Mutating a nanobody against a mycobacterial cupin

The surface this nanobody covers on its target, a cupin domain-containing protein from Mycobacteriaceae, is made mostly of beta strands. Aromatic and aliphatic side chains form a greasy patch there, with a few charged residues nearby.

Target sequence: MLLAGPASATPGTGVQVETLSKNTVNGVDYIVTQITVAPGGGTGWHYHPGEVFGFIKEGTMTHYGPNCLVDDVFATGVPVKEGVGPGFVHNGRNEGSTPLVMEVVYINPVGTPLSVEVPEPENCTIP

Starting nanobody: EVQLVESGGGVVQPGGSLRLSCVASRIIFDFSFFAWYRQTPGNQRDWLATIFGPDIKYYADSVKGRFTVSRDNAKNTVYLQMNSLRPEDTALYYCRDFFYDYWGQGTLVTVSS

Predicted complex (target, then binder):
Amino acid sequence: MLLAGPASATPGTGVQVETLSKNTVNGVDYIVTQITVAPGGGTGWHYHPGEVFGFIKEGTMTHYGPNCLVDDVFATGVPVKEGVGPGFVHNGRNEGSTPLVMEVVYINPVGTPLSVEVPEPENCTIP
Amino acid sequence: EVQLVESGGGVVQPGGSLRLSCVASRIIFDFSFFAWYRQTPGNQRDWLATIFGPDIKYYADSVKGRFTVSRDNAKNTVYLQMNSLRPEDTALYYCRDFFYDYWGQGTLVTVSS
């Protein structure tokens, strides 16, 4: 029913979010988080209304695009840039056996959500 | 408008060292992300190192222990210290600013005897 986590802006399975910093300048939030995804977990299907940049601190992220196909695999230390807006629905999953740890920077207009949860794509079996 | 200018490339013998600089035209914040990449002709740019803040640094396996990324926010500069250079390190080296998604024009490193 209600599954919204109080500390998480990215709903998913096996996900923990820690806010490392938040600065607001001229109506724009610069938020840095650390996102940990347990083995077999994932961020769920979502898009970002603002800019999102990150890198893999530990583990490997399997990145699924809106066509339900893997469009990239990000290894430890590799930078990530997500698309902006509802056309860039994606799902980041931990298909490994160790924790996936990501450091993520959000550049977001004040008052907008960091991510928007959406249903899985049609004919998609990726949770 | 953000611009990035790489410098410090040149010709060096195997085993040698070089320090690359990437000067940003805009103030670098503690939460800024920068990365170094390199490119050989006919290939995609390969990621080498990422720096977030003064202490969070990551390296590709091919350069771990040989390359060190650092930053000096007072000078709006990101550095790549390259030690124990090998011929396969010959490439055009780029820095990237993630906030503005800008790349520099690159600086050429040639490692040859």

Both chains are numbered sequentially, without an antibody numbering scheme. Every structure here, and every gain, loss or lack of change, is a computed estimate rather than a measurement.

At the start, the binder's CDR1 lays F31 on target Y30 and F33 across target F53, G54 and F55. Framework W47 covers target G77, V78 and P79. In CDR2, T50 hydrogen bonds to the target's G77 backbone, while F52, I56 and Y58 gather around target F55. In CDR3, F98 meets target F53 and P79, F99 meets V105 and I107, and D101 touches K81. Each step mutates the best design so far, the incumbent, and is compared with it.

Step 1 makes Y58Q and D101E, and the variant is predicted to bind worse. Binder Y58 lay against target F55, K57 and G77, and D101 against K81. Glutamine gives up the ring and glutamate lengthens the acid, but with no reliable model of the complex, neither can be singled out.

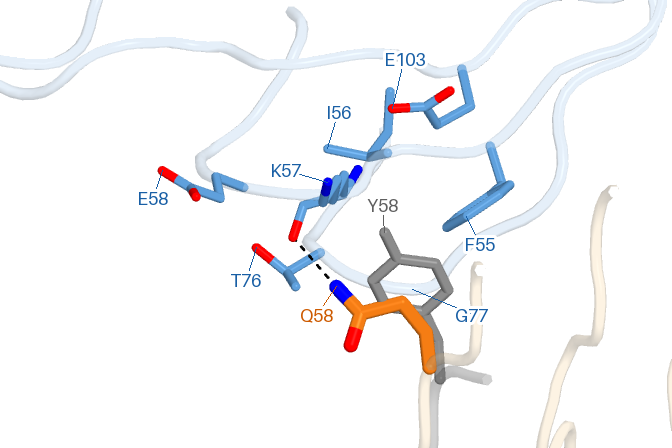
Y58Q near target F55, K57 and G77, with the old side chain gray, the new one orange and target residues blue. Each close-up shows one of several predicted models, with close polar atoms joined by dashes; only those that persist from model to model count as bonds in the text.

Step 2, T50F, scores below the incumbent. Phenylalanine cannot make the threonine's hydrogen bond to the target's G77 backbone, and it needs much more room. Either could matter, though the variant's placement is too uncertain to tell.

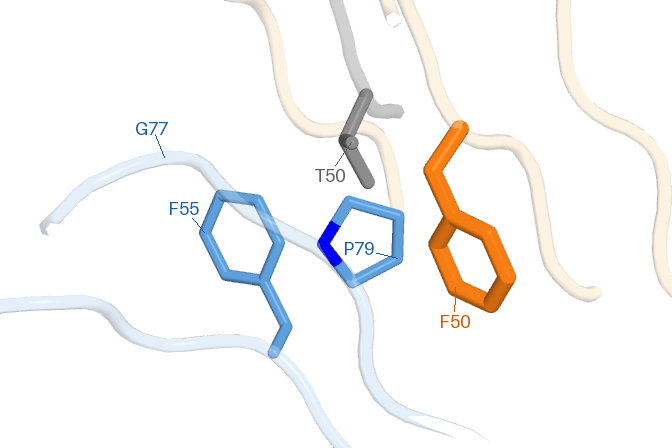
T50F beside target F55, G77 and P79.

Step 3 combines F33W, Y58W and F98R, and the predicted effect is strongly negative. The three original rings covered target F53, F55 and their neighbors. Two larger rings and a charge may be more than this greasy patch accommodates, but no dependable pose emerges to show it.

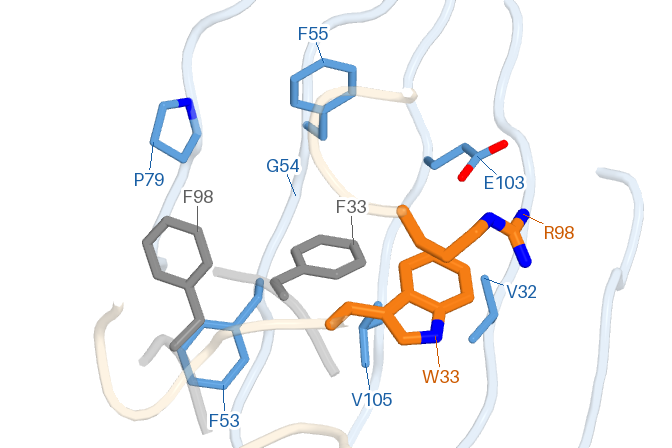
F33W and F98R near target F53, G54, F55 and P79.

Step 4, F31L with F33R, is expected to give a weaker binder. It takes one ring off target Y30 and puts a charge where another covered target F53, G54 and F55. Burying arginine there is plausibly costly, although the new contacts are unresolved.

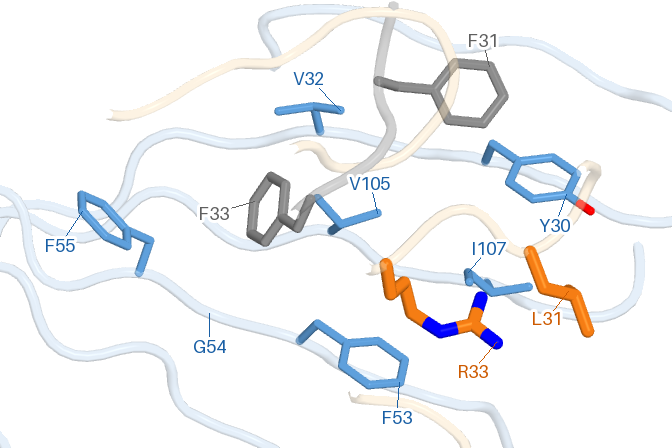
F31L and F33R near target Y30, F53, G54 and F55.

Step 5 brings F31G, T50S and Y58D, which together are computed to be unfavorable. The binder loses its side chain against target Y30, the methyl group of its hydrogen-bonding threonine, and a ring beside target F55. The model cannot settle on a position for it.

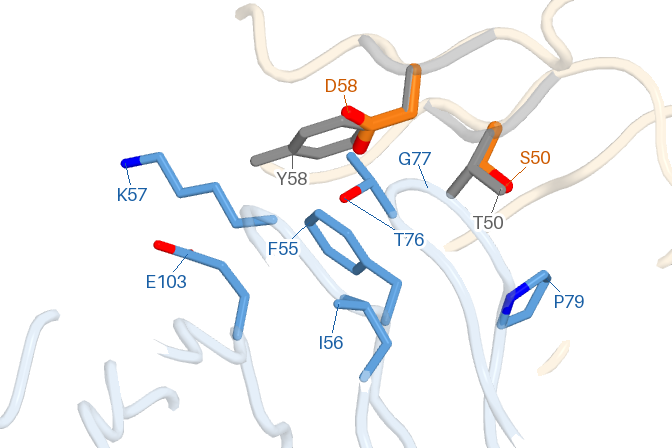
Y58D and T50S, laid onto the earlier pose, near target F55, K57 and G77.

Step 6 takes Y58D alone, which is predicted to bind better and becomes the incumbent. Where tyrosine touched target F55, K57 and G77, aspartate forms a salt bridge with target K57, despite sitting near the like-charged E103. The pose shifts: binder Y37 gains a hydrogen bond to the G77 backbone and I56 reaches target L20 and V32, while F33 and F98 leave target F53 and W47 leaves P79. The gain may come from the charge pair, the new seating or both. It also suggests that step 5 suffered from F31G, T50S or their combination.

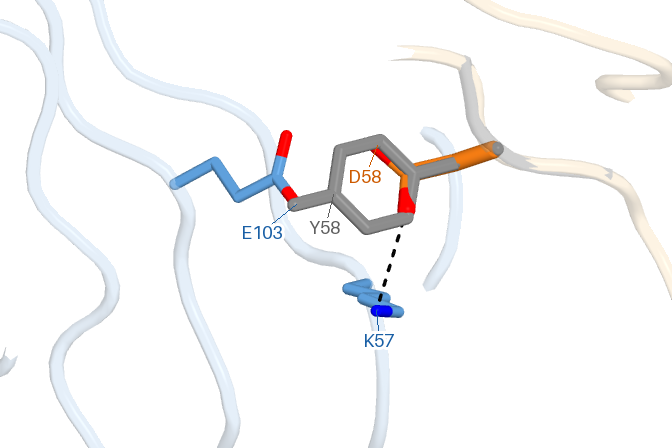
Y58D with target K57 and E103, the old binder laid onto the new pose.

Step 7, with F52L, F98Y and F99D, scores far below the incumbent. Binder F52 rested on target V32 and V105, F98 on F55 and P79, and F99 on F53 and I107. All are nonpolar contacts that an added hydroxyl or acid might disturb, but no trustworthy structure apportions the loss.

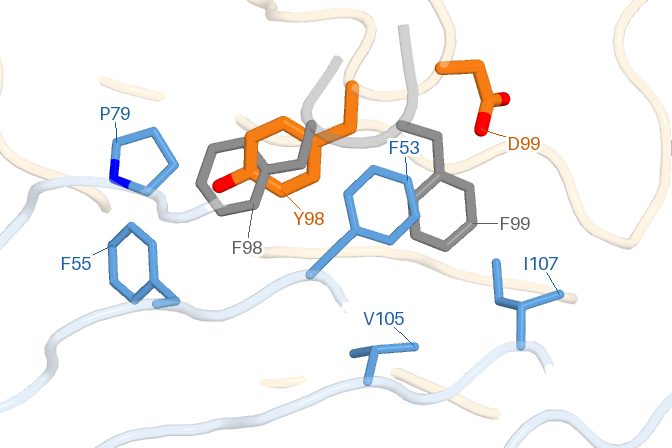
F98Y and F99D near target F53, F55, P79 and I107.

Step 8 makes D58F, F98I and F99Y, and is predicted to bind much worse. The salt bridge to target K57 is removed as both CDR3 contacts with the greasy patch are altered. The resulting pose is uncertain and offers no further explanation.

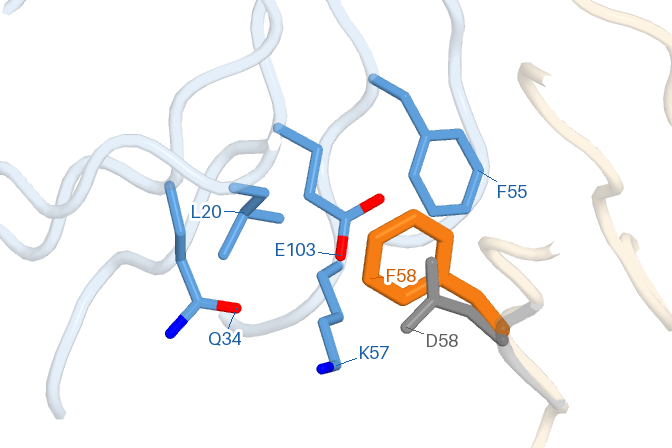
D58F, laid onto the earlier pose, near target F55, K57 and E103.

Step 9 isolates D58F, and the predicted effect is negative. The ring reaches target F55 but cannot pair with target K57. As the binder shifts, it recovers the contacts with target F53 and P79 lost in step 6, yet gives up others, including its Y37 hydrogen bond. The milder drop suggests that the CDR3 mutations added to the loss in step 8.

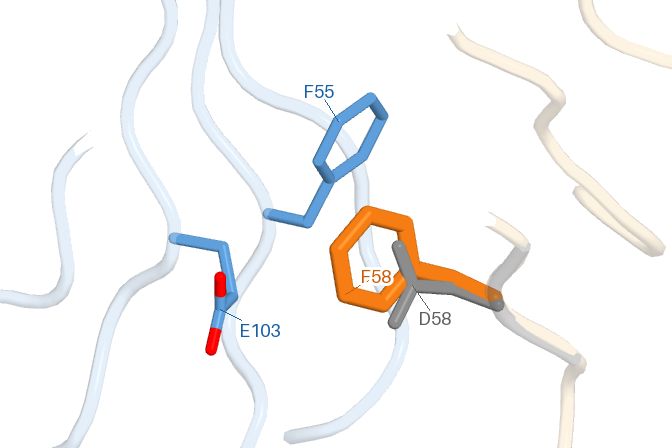
D58F with target F55 and E103, the old binder laid onto the new pose.

Step 10, K57I and D58Y, is expected to yield a weaker binder. The binder's own residue 57 has no lasting target contact as either lysine or isoleucine. The restored tyrosine lies against target F55, T76 and G77, and the pose moves, again without the salt bridge or the Y37 hydrogen bond. This agrees with step 6 in favoring aspartate over tyrosine.

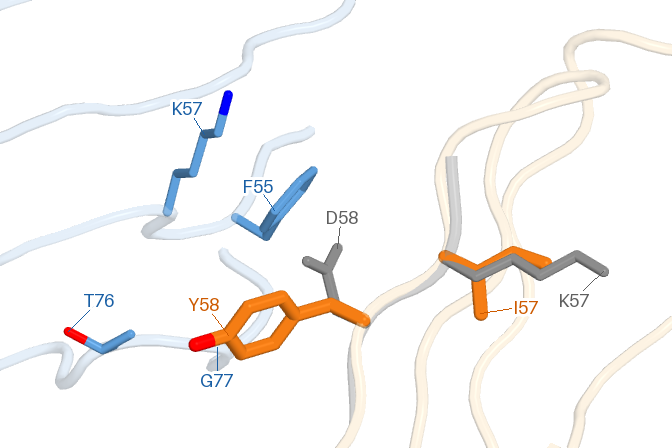
D58Y and K57I with target F55, K57, T76 and G77, the old binder laid onto the new pose.

Step 11 pairs F31Y with D58M and is computed to be unfavorable. In a shifted pose, the ring at binder position 31 moves from target N23, V25 and Y30 to L20, S21 and V32. Methionine touches target F55, K57 and G77 but offers no charge, and the binder's Y37 hydrogen bond disappears. Either mutation could be responsible.

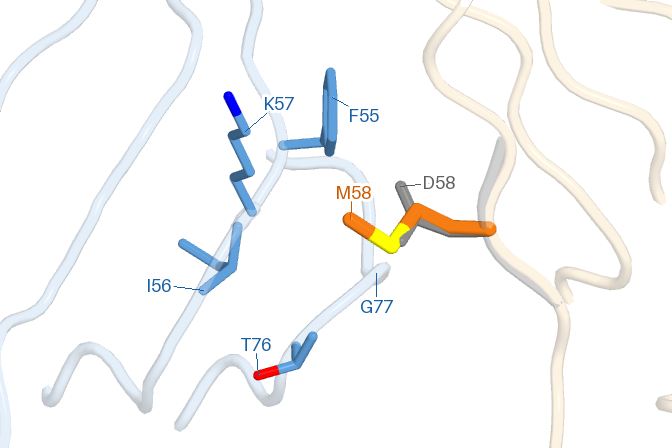
D58M near target F55, K57 and G77, the old binder laid onto the new pose.

Step 12, F31L, F33K and D58E, is expected to make a far weaker binder, and no convincing complex is found. Glutamate keeps the negative charge, but leucine removes the ring at target Y30 and lysine brings a charge to where F33 met target F55 and V105. As in step 4, a cation at binder position 33 is a suspect, though both steps also share F31L.

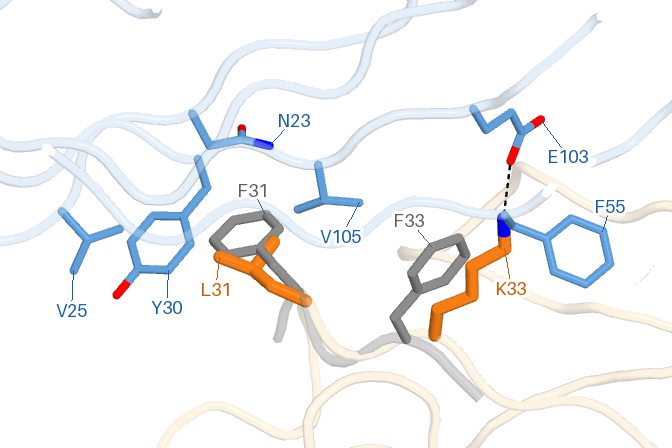
F31L and F33K near target Y30, F55 and V105.

Step 13 introduces T50S, F98D and F99Y, with a large negative predicted effect. Binder T50 and F98 both touched target F55, and F99 lay on F53 and I107. The new contacts cannot be established, but an acid between target F55 and P79 would probably shed water with no charged partner to compensate.

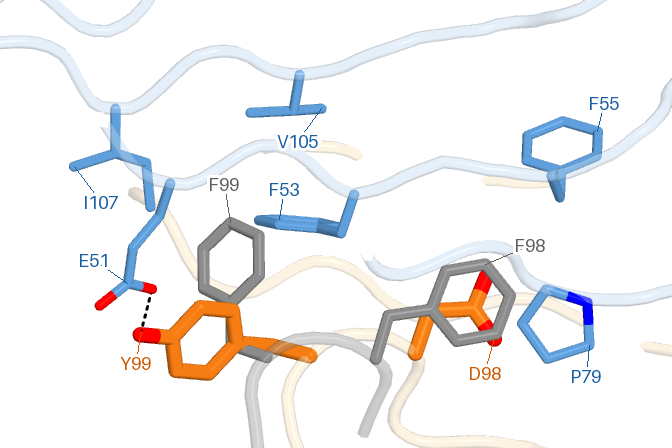
F98D and F99Y near target F53, F55, P79 and I107.

Step 14, F31V, scores below the incumbent. Phenylalanine spanned target N23, V25 and Y30, whereas valine reaches only Y30. This single mutation suggests that the ring's breadth is useful here.

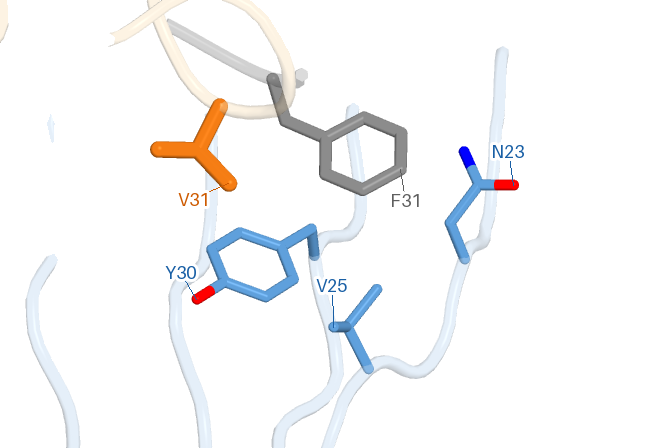
F31V with target N23, V25 and Y30.

Step 15 makes F98I and F99R, is predicted to bind far better, and becomes the incumbent. Isoleucine keeps the contacts with target F55 and P79 and adds F53. Arginine still lies along target F53 and I107, while forming a salt bridge with E51 and a hydrogen bond from its backbone to K81. Nearby, binder F33 trades target F55 for F53, and F52 trades V32 for F55 and E103. Arginine seems suited to this spot because its long stem covers nonpolar surface and its tip reaches an acid, although the gain belongs to the pair of mutations.

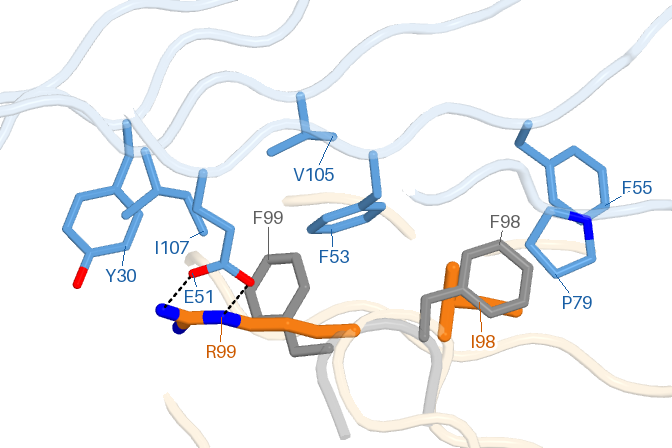
F98I and F99R with target E51, F53, F55, P79 and I107.

Step 16 adds F33L, K57T and D58R, is computed to be favorable, and takes over as the incumbent. Leucine covers target F53, G54 and F55, where the ring met F53 and V105. Binder T57, like the lysine before it, stays clear of the target. R58 gives up the salt bridge, instead hydrogen bonding to the backbone of target K57 and touching G77. The pose shifts, and binder T50 replaces Y37 as the partner of the G77 backbone. Credit cannot be divided, but the acid at position 58 is evidently dispensable in this setting.

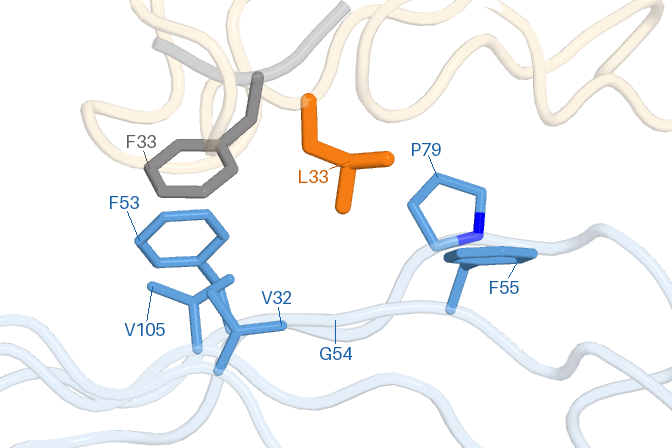
F33L near target F53, G54, F55 and V105.

Step 17, F52M with R99M, scores far below the incumbent. Binder F52 spanned target V32, F55, E103 and V105, and R99 paired with E51. Methionine supplies neither a flat ring nor a charge, which may be why no well-defined pose remains.

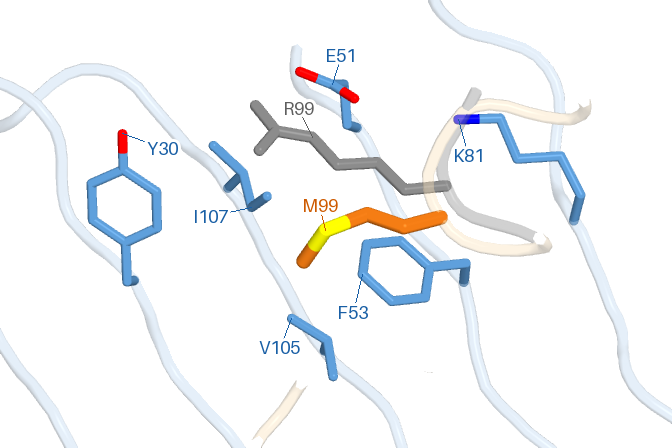
R99M, laid onto the earlier pose, near target E51, F53, K81 and I107.

Step 18, F31V with R99H, is predicted to bind much worse, and its placement is unreliable. Valine shrinks the side chain that met target Y30 and V105, a mutation already unfavorable in step 14. Histidine, shorter than arginine and mostly neutral, probably cannot maintain the salt bridge to target E51.

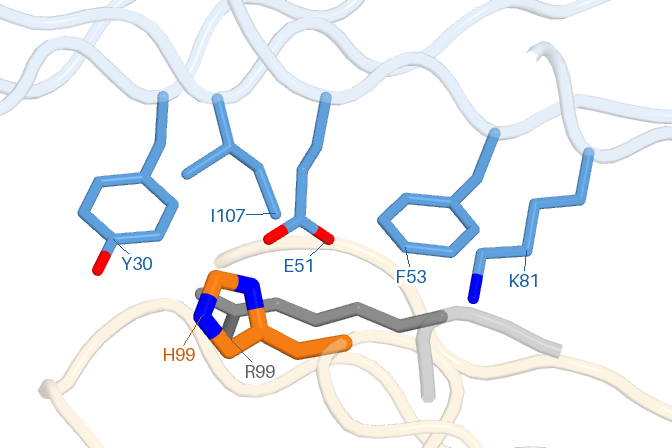
R99H near target E51, F53, K81 and I107.

The best design overall comes from step 16 and carries F33L, K57T, Y58R, F98I and F99R relative to the start. It is expected to be a much stronger binder than the starting nanobody, and its interface is modelled with confidence.

Final nanobody: EVQLVESGGGVVQPGGSLRLSCVASRIIFDFSLFAWYRQTPGNQRDWLATIFGPDITRYADSVKGRFTVSRDNAKNTVYLQMNSLRPEDTALYYCRDIRYDYWGQGTLVTVSS

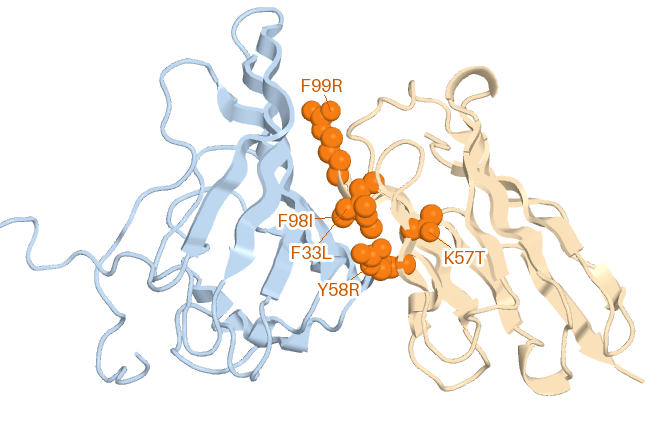
The final complex, with the target pale blue, the binder pale orange and side chains that differ from the start as orange spheres.

The predictions favor a binder that covers the target's greasy strands with nonpolar side chains and makes polar bonds around their edge. On the binder, that means phenylalanine at 31 against target Y30, leucine at 33 over F53, G54 and F55, and isoleucine at 98 against P79. F52 and I56 remain on target F55, and W47 on G77, V78 and P79, although I56 and W47 were never mutated.

For the polar bonds, the predictions favor arginine at binder position 99 reaching target E51, and a small threonine at 50 for the G77 backbone. Position 58 does best with a side chain that can bond to target K57, either aspartate to its charge or, alongside the other mutations of step 16, arginine to its backbone.

The single mutations argue against a bulky ring at 50, valine at 31, and phenylalanine or tyrosine at 58. With less certainty, since they were tried only in combination, the predictions also disfavor charges at 33 or 98, replacing F52, and giving up the arginine at 99.